How does an antibody grip a surface where greasy methionine, phenylalanine and valine side chains lie among charged glutamates? It has to cover the nonpolar atoms without stripping water from charges that then find no partner. A largely helical site on a bacterial acyl carrier protein poses this problem.

The target sequence: MKPALTDLLREQFPSSTIPENTENLAIGSFAEWDSMAHFNFLMLVEENYDVRFSVEQMAELKSLAEIQHALSEMKVL

The starting antibody Fv: VH: QVQLVQSGAEVKKPGESVKVSCKASGYTADNYMDHWVRQAPGQGLEWMGWIVAYLDLIQYNEKFKGRVTITADKSTSTAYMELSSLRSEDTAVYYCARVSGRERYWGQGTTVTVSS VL: DIQMTQSPSSLSASVGDRVTITCKASQNVNKLLAWYQQKPGKAPKLLISSASRLQSGVPSRFSGSGSGTDFTLTISSLQPEDFATYFCQQSFNDPRTFGQGTKVEIK

HC and LC mark heavy- and light-chain residues, numbered sequentially along each chain; unmarked residues belong to the target. All structures and binding outcomes here are computational predictions, and none has been measured.

## HC 27 and 57

HC Tyr27 grazes Arg52, and HC Leu57 rests on Met36 and Phe39. What happens with leucine in place of HC Tyr27 and arginine in place of HC Leu57?

The mutant is computed to be unfavorable. No reliable pose emerges, though a charge beside two nonpolar side chains is a plausible cost.

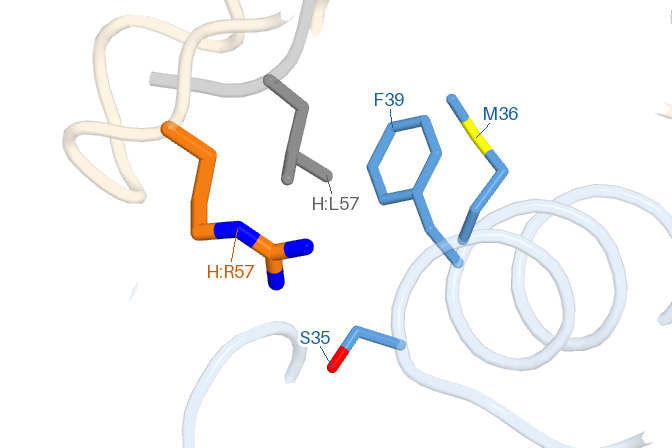
Arginine in place of HC Leu57 near Met36 and Phe39, with the old side chain gray, the new orange and target residues blue. Throughout, dashed lines are the polar contacts of just the one model drawn; the discussion ignores those that don't recur across predictions.

## HC 27, 30 and 100, LC 32

HC Asp30 touches Val55 and hydrogen-bonds to its backbone. HC Tyr27 and HC Ser100 graze Arg52, while LC Leu32 brushes Glu11 and Leu44. What follows from leucine in place of both HC Tyr27 and HC Asp30, asparagine in place of HC Ser100 and alanine in place of LC Leu32?

Together they are computed to be unfavorable. Leucine's side chain cannot hydrogen-bond, but an uncertain pose leaves the cause open.

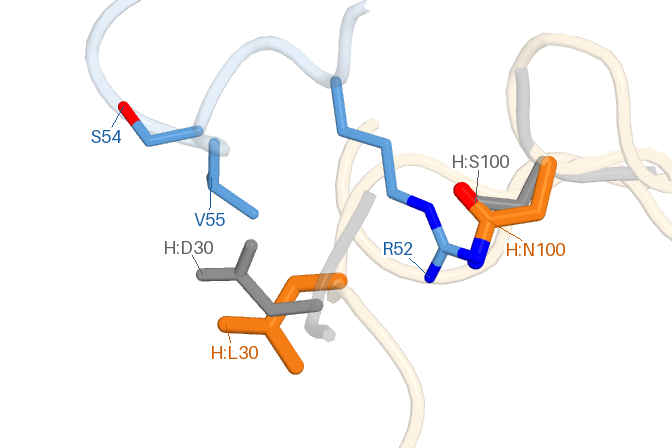
Leucine at HC 30 and asparagine at HC 100, with Arg52 and Val55.

## HC 30 and 100

Would arginine in place of both HC Asp30 and HC Ser100 suit those same neighbors, Val55 and Arg52?

This pair is computed to be unfavorable. Its placement is unresolved; added positive charge may repel Arg52.

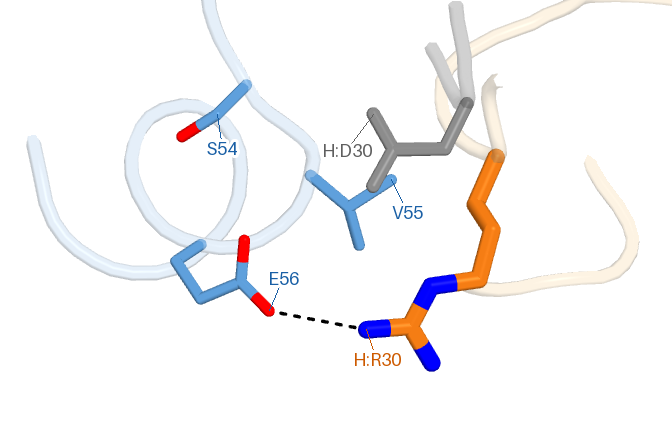
Arginine in place of HC Asp30 near Ser54, Val55 and Glu56.

## HC 55 and 57, LC 30

HC Leu55 covers Phe39 and Val55, and HC Leu57 covers Met36 and Phe39. LC Asn30 meets Pro14 and bonds to the Glu11 backbone. What about tyrosine, isoleucine and arginine in their respective places?

The combination is computed to be unfavorable, so the starting design remains the parent sequence. There is no dependable structure, but the leucines may fit around Phe39 better than their replacements.

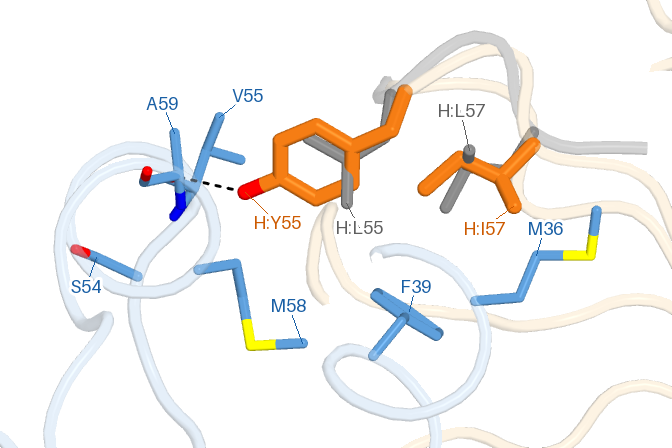
Tyrosine at HC 55 and isoleucine at HC 57, with Met36, Phe39 and Val55.

## HC 54, LC 92

HC Tyr54 leans on Val55, and LC Phe92 on Pro14. How does a mutant fare with phenylalanine in place of HC Tyr54 and glycine in place of LC Phe92?

It is computed to be strongly favorable and becomes the parent sequence. HC Phe54 reaches Phe39, Val55 and Met58, perhaps because a ring without a hydroxyl buries more easily. LC Gly92 makes no lasting contact, but LC Asn30 gains a hydrogen bond to the Arg10 backbone, and the LC Lys31 backbone gains one to Glu11. HC Asp30 loses its bond to Val55. Either change could drive the improvement.

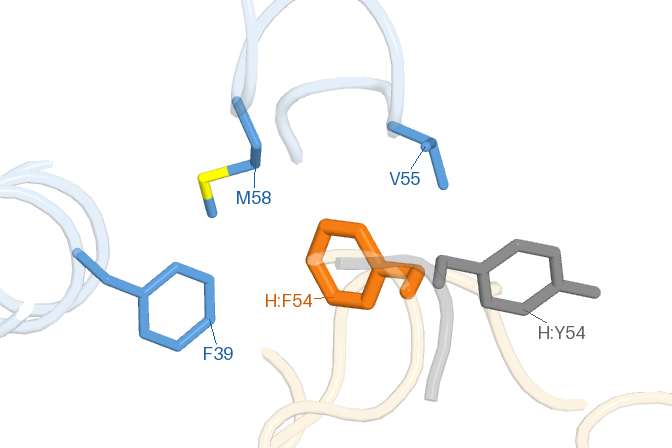
Phenylalanine in place of HC Tyr54, with Phe39, Val55 and Met58.

## HC 57, LC 30

HC Leu57 still spans Met36 and Phe39, while LC Asn30 bonds to the Arg10 and Glu11 backbones. What do isoleucine in place of HC Leu57 and arginine in place of LC Asn30 do here?

They are computed to be strongly unfavorable. Isoleucine, branching nearer the backbone, loses Phe39; arginine reaches Pro14 but gives up the Glu11 bond. Either loss might contribute.

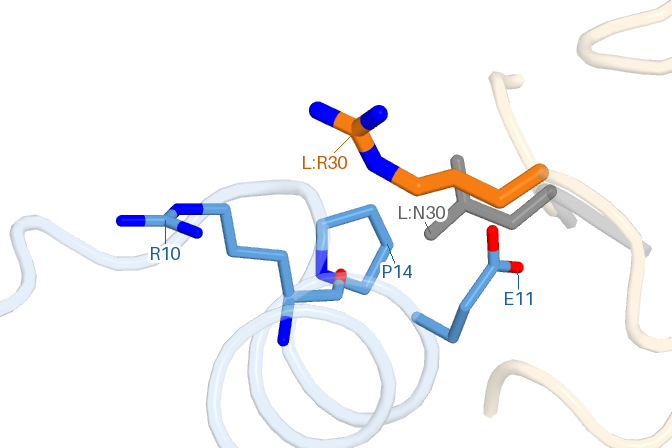
Arginine in place of LC Asn30 near Arg10, Glu11 and Pro14.

## HC 54, 59 and 101, LC 96

HC Phe54 contacts Phe39, Val55 and Met58, and HC Gln59 touches Met36. HC Gly101 skims Glu46 and Arg52, and LC Arg96 hydrogen-bonds to Asn40. What if valine, valine, tryptophan and asparagine take their respective places?

The result is computed to be strongly unfavorable, with no trustworthy pose. Shorter side chains at HC 54 and LC 96 may no longer reach their partners.

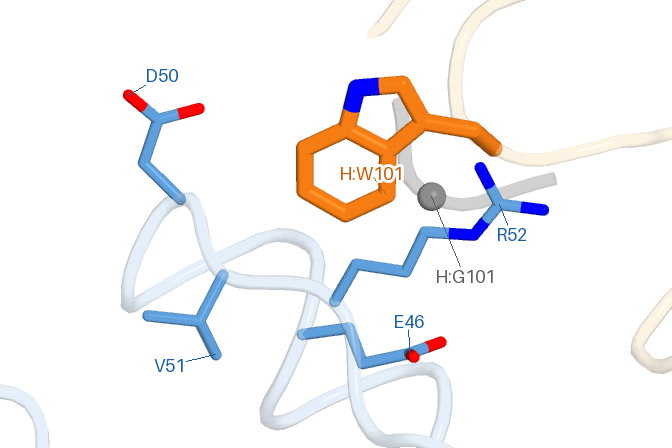
Tryptophan in place of HC Gly101 near Glu46, Asp50 and Arg52.

## HC 102, LC 53

HC Arg102 forms a salt bridge with Asp50 and bonds to the Glu47 backbone. LC Arg53 pairs with Glu47 and bonds to Asn48. What comes of asparagine in place of HC Arg102 and tyrosine in place of LC Arg53?

This mutant is computed to be strongly unfavorable. Its geometry is uncertain, but neutral side chains cannot form those salt bridges, which likely matters on an acidic patch.

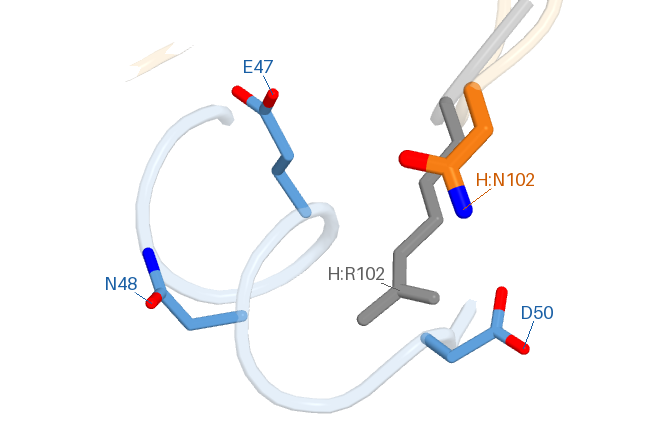
Asparagine in place of HC Arg102, overlaid on the parent pose near Glu47 and Asp50.

## HC 31 and 32, LC 28

HC Asn31 touches Met58 and bonds to Glu46 and the Phe53 backbone. HC Tyr32 has no stable contact, and LC Asn28 grazes Pro14. How do threonine, serine and lysine fare in their respective places?

The trio is computed to be favorable and is carried forward. HC Thr31 trades the hydrogen bonds for contact with Val55 and Met58, which may suit its methyl group. HC Ser32 and LC Lys28 add no contacts, although LC Leu32 gains Gln12. HC Leu57 loses Phe39 and LC Asn30 loses its Glu11 bond, so those losses alone hardly explain the earlier isoleucine and arginine result.

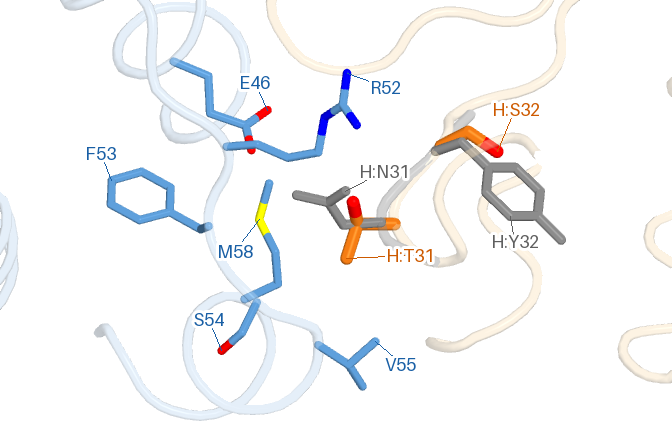
Threonine at HC 31 and serine at HC 32, with Glu46, Val55 and Met58.

## HC 52, 58 and 103, LC 92

HC Val52 sits against Phe39, and HC Ile58 brushes Met36. HC Glu103 pairs with Arg52, and LC Gly92 skims Gln12 and Pro14. What about tryptophan, valine, aspartate and tryptophan in their respective places?

These changes are computed to be strongly unfavorable. No pose is convincing; crowding by either tryptophan is one possible cause.

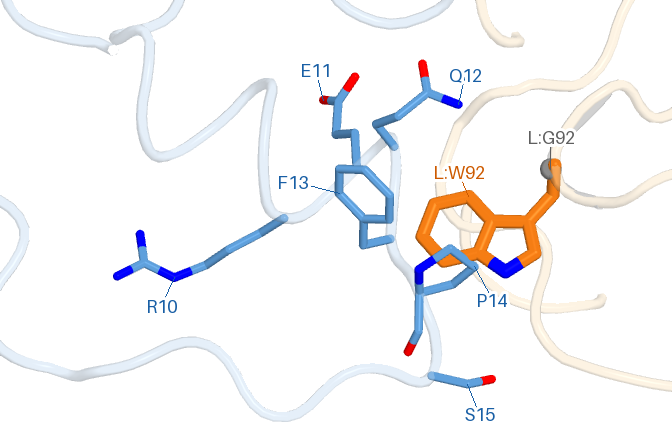
Tryptophan in place of LC Gly92, overlaid on the parent pose near Gln12 and Pro14.

## HC 101 and 104, LC 49 and 91

HC Gly101 now grazes Glu46, Glu47 and Val51. Glu47 takes a salt bridge from HC Arg104 and a hydrogen bond from LC Ser49, while LC Ser91 has no regular partner. What happens with tyrosine in place of both HC Gly101 and LC Ser91, asparagine in place of HC Arg104 and threonine in place of LC Ser49?

Computed to be favorable, this mutant becomes the parent sequence. HC Tyr101 lies across Met43, Glu46 and Glu47 and hydrogen-bonds to Glu46. LC Thr49 keeps the Glu47 bond, while HC Asn104 and LC Tyr91 make no persistent contact. HC Leu55 picks up Val55 and Met58 as HC Phe54 leaves Phe39 and Val55. HC Tyr101 may outweigh the lost salt bridge, but its effect is not isolated.

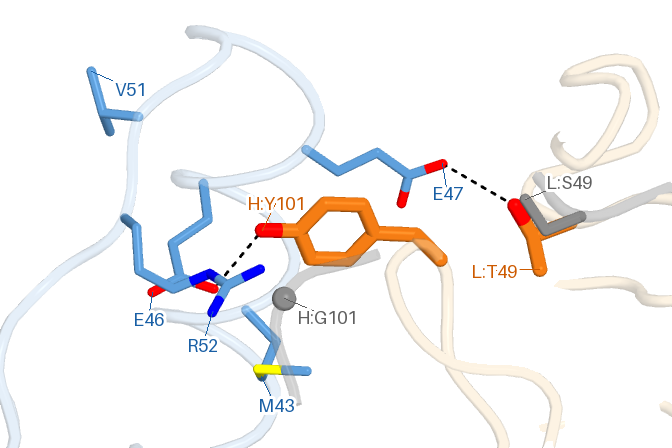
Tyrosine at HC 101 and threonine at LC 49 near Met43, Glu46 and Glu47, with the previous binder overlaid on the new pose.

## HC 57, 59 and 101

HC Leu57 touches Ser35 and Phe39, HC Gln59 meets Met36, and HC Tyr101 bonds to Glu46. What follows from phenylalanine in place of both HC Leu57 and HC Tyr101, with leucine in place of HC Gln59?

The set is computed to be strongly unfavorable. HC Phe57 and HC Leu59 keep the old contacts, but HC Phe101 loses the hydrogen bond and shifts from Met43 and Glu47 toward Asp50, Val51 and Arg52. HC Leu55 also leaves Val55 and Met58. The tyrosine hydroxyl may help position the ring.

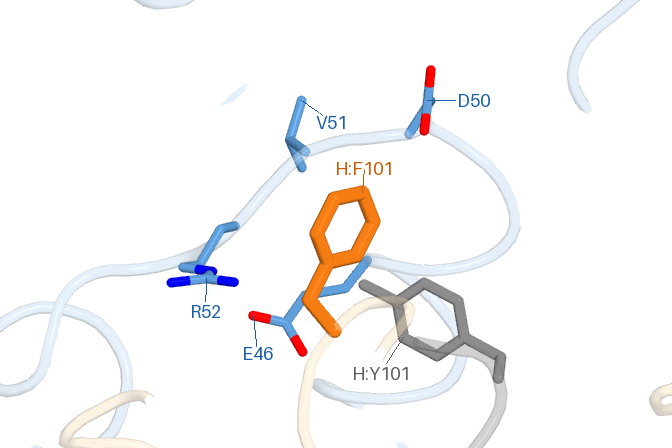
Phenylalanine in place of HC Tyr101 near Glu46, Asp50 and Arg52, with the parent overlaid on the new pose.

## LC 28 and 32

LC Lys28 rests on Pro14, and LC Leu32 on Glu11, Gln12 and Leu44. What results from phenylalanine in place of LC Lys28 and glutamine in place of LC Leu32?

The pair is computed to be unfavorable. Phenylalanine only brushes Pro14, glutamine retains just Leu44, and HC Tyr101 switches its bond from Glu46 to Asp50. Looser light-chain packing may be responsible.

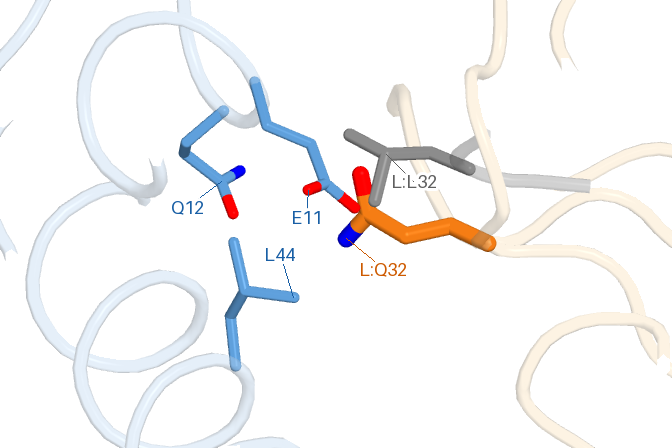
Glutamine in place of LC Leu32, with Glu11, Gln12 and Leu44.

## HC 30 and 100 revisited

HC Asp30 touches Val55, and HC Ser100 grazes Met43. Do asparagine in place of HC Asp30 and glycine in place of HC Ser100 matter?

They are computed to be unfavorable. Asparagine keeps Val55 and glycine has no steady partner, while neighboring HC Tyr101 loses Met43 and Glu46. A more flexible loop could explain this.

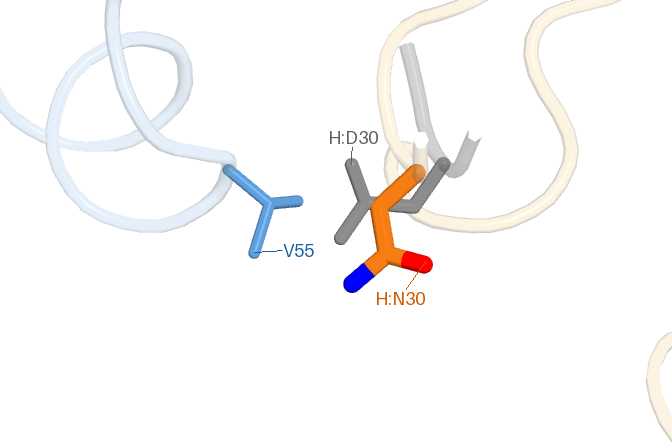
Asparagine in place of HC Asp30 beside Val55.

## HC 52 and 55

HC Val52 meets Phe39, and HC Leu55 contacts Phe39, Val55, Met58 and Ala59. What of tryptophan in place of HC Val52 and arginine in place of HC Leu55?

This mutant is computed to be strongly unfavorable. It cannot be placed reliably, but bulk and charge probably suit this nonpolar patch poorly.

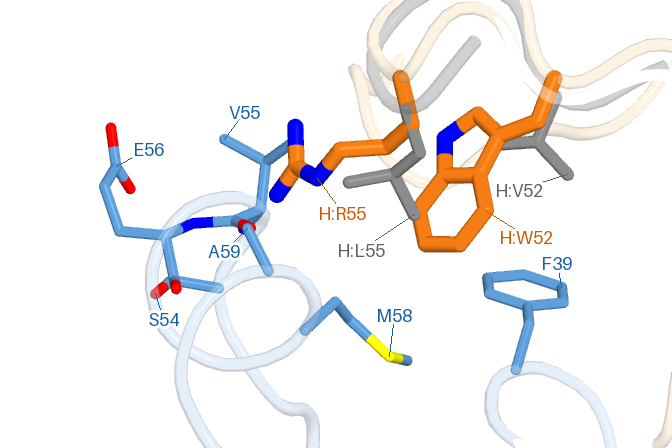
Tryptophan at HC 52 and arginine at HC 55, overlaid on the parent pose near Phe39, Val55 and Met58.

## What the predictions favor

The best design carries HC Thr31, HC Ser32, HC Phe54, HC Tyr101, HC Asn104, LC Lys28, LC Thr49, LC Tyr91 and LC Gly92. It is computed to be far more favorable than the start, with a confidently modelled interface.

Its sequence: VH: QVQLVQSGAEVKKPGESVKVSCKASGYTADTSMDHWVRQAPGQGLEWMGWIVAFLDLIQYNEKFKGRVTITADKSTSTAYMELSSLRSEDTAVYYCARVSYRENYWGQGTTVTVSS VL: DIQMTQSPSSLSASVGDRVTITCKASQKVNKLLAWYQQKPGKAPKLLITSASRLQSGVPSRFSGSGSGTDFTLTISSLQPEDFATYFCQQYGNDPRTFGQGTKVEIK

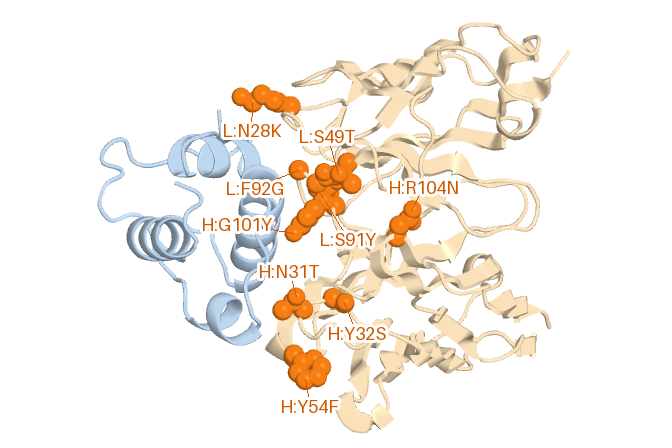
The final complex, with the target pale blue, the binder pale orange and changed side chains as orange spheres.

Around Met36, Phe39 and Val55, the predictions favor nonpolar cover from HC Trp50 and the modestly sized HC Val52, HC Leu55 and HC Leu57. The acidic patch of Glu46, Glu47 and Asp50 suits hydrogen-bond donors and positive charges: HC Tyr101, HC Arg102, LC Arg53 and the hydroxyls at LC 49 and 50. Elsewhere, LC Asn30 bonds to the Arg10 and Glu11 backbones, LC Leu32 spans Gln12 and Leu44, and LC Arg96 bonds to Asn40.

They disfavor tryptophan at HC 52, arginine at HC 55, HC 57 or LC 30, removal of the HC Tyr101 hydroxyl, and neutralizing HC Arg102 together with LC Arg53. Every mutant combines changes, so these single-position preferences remain inferences.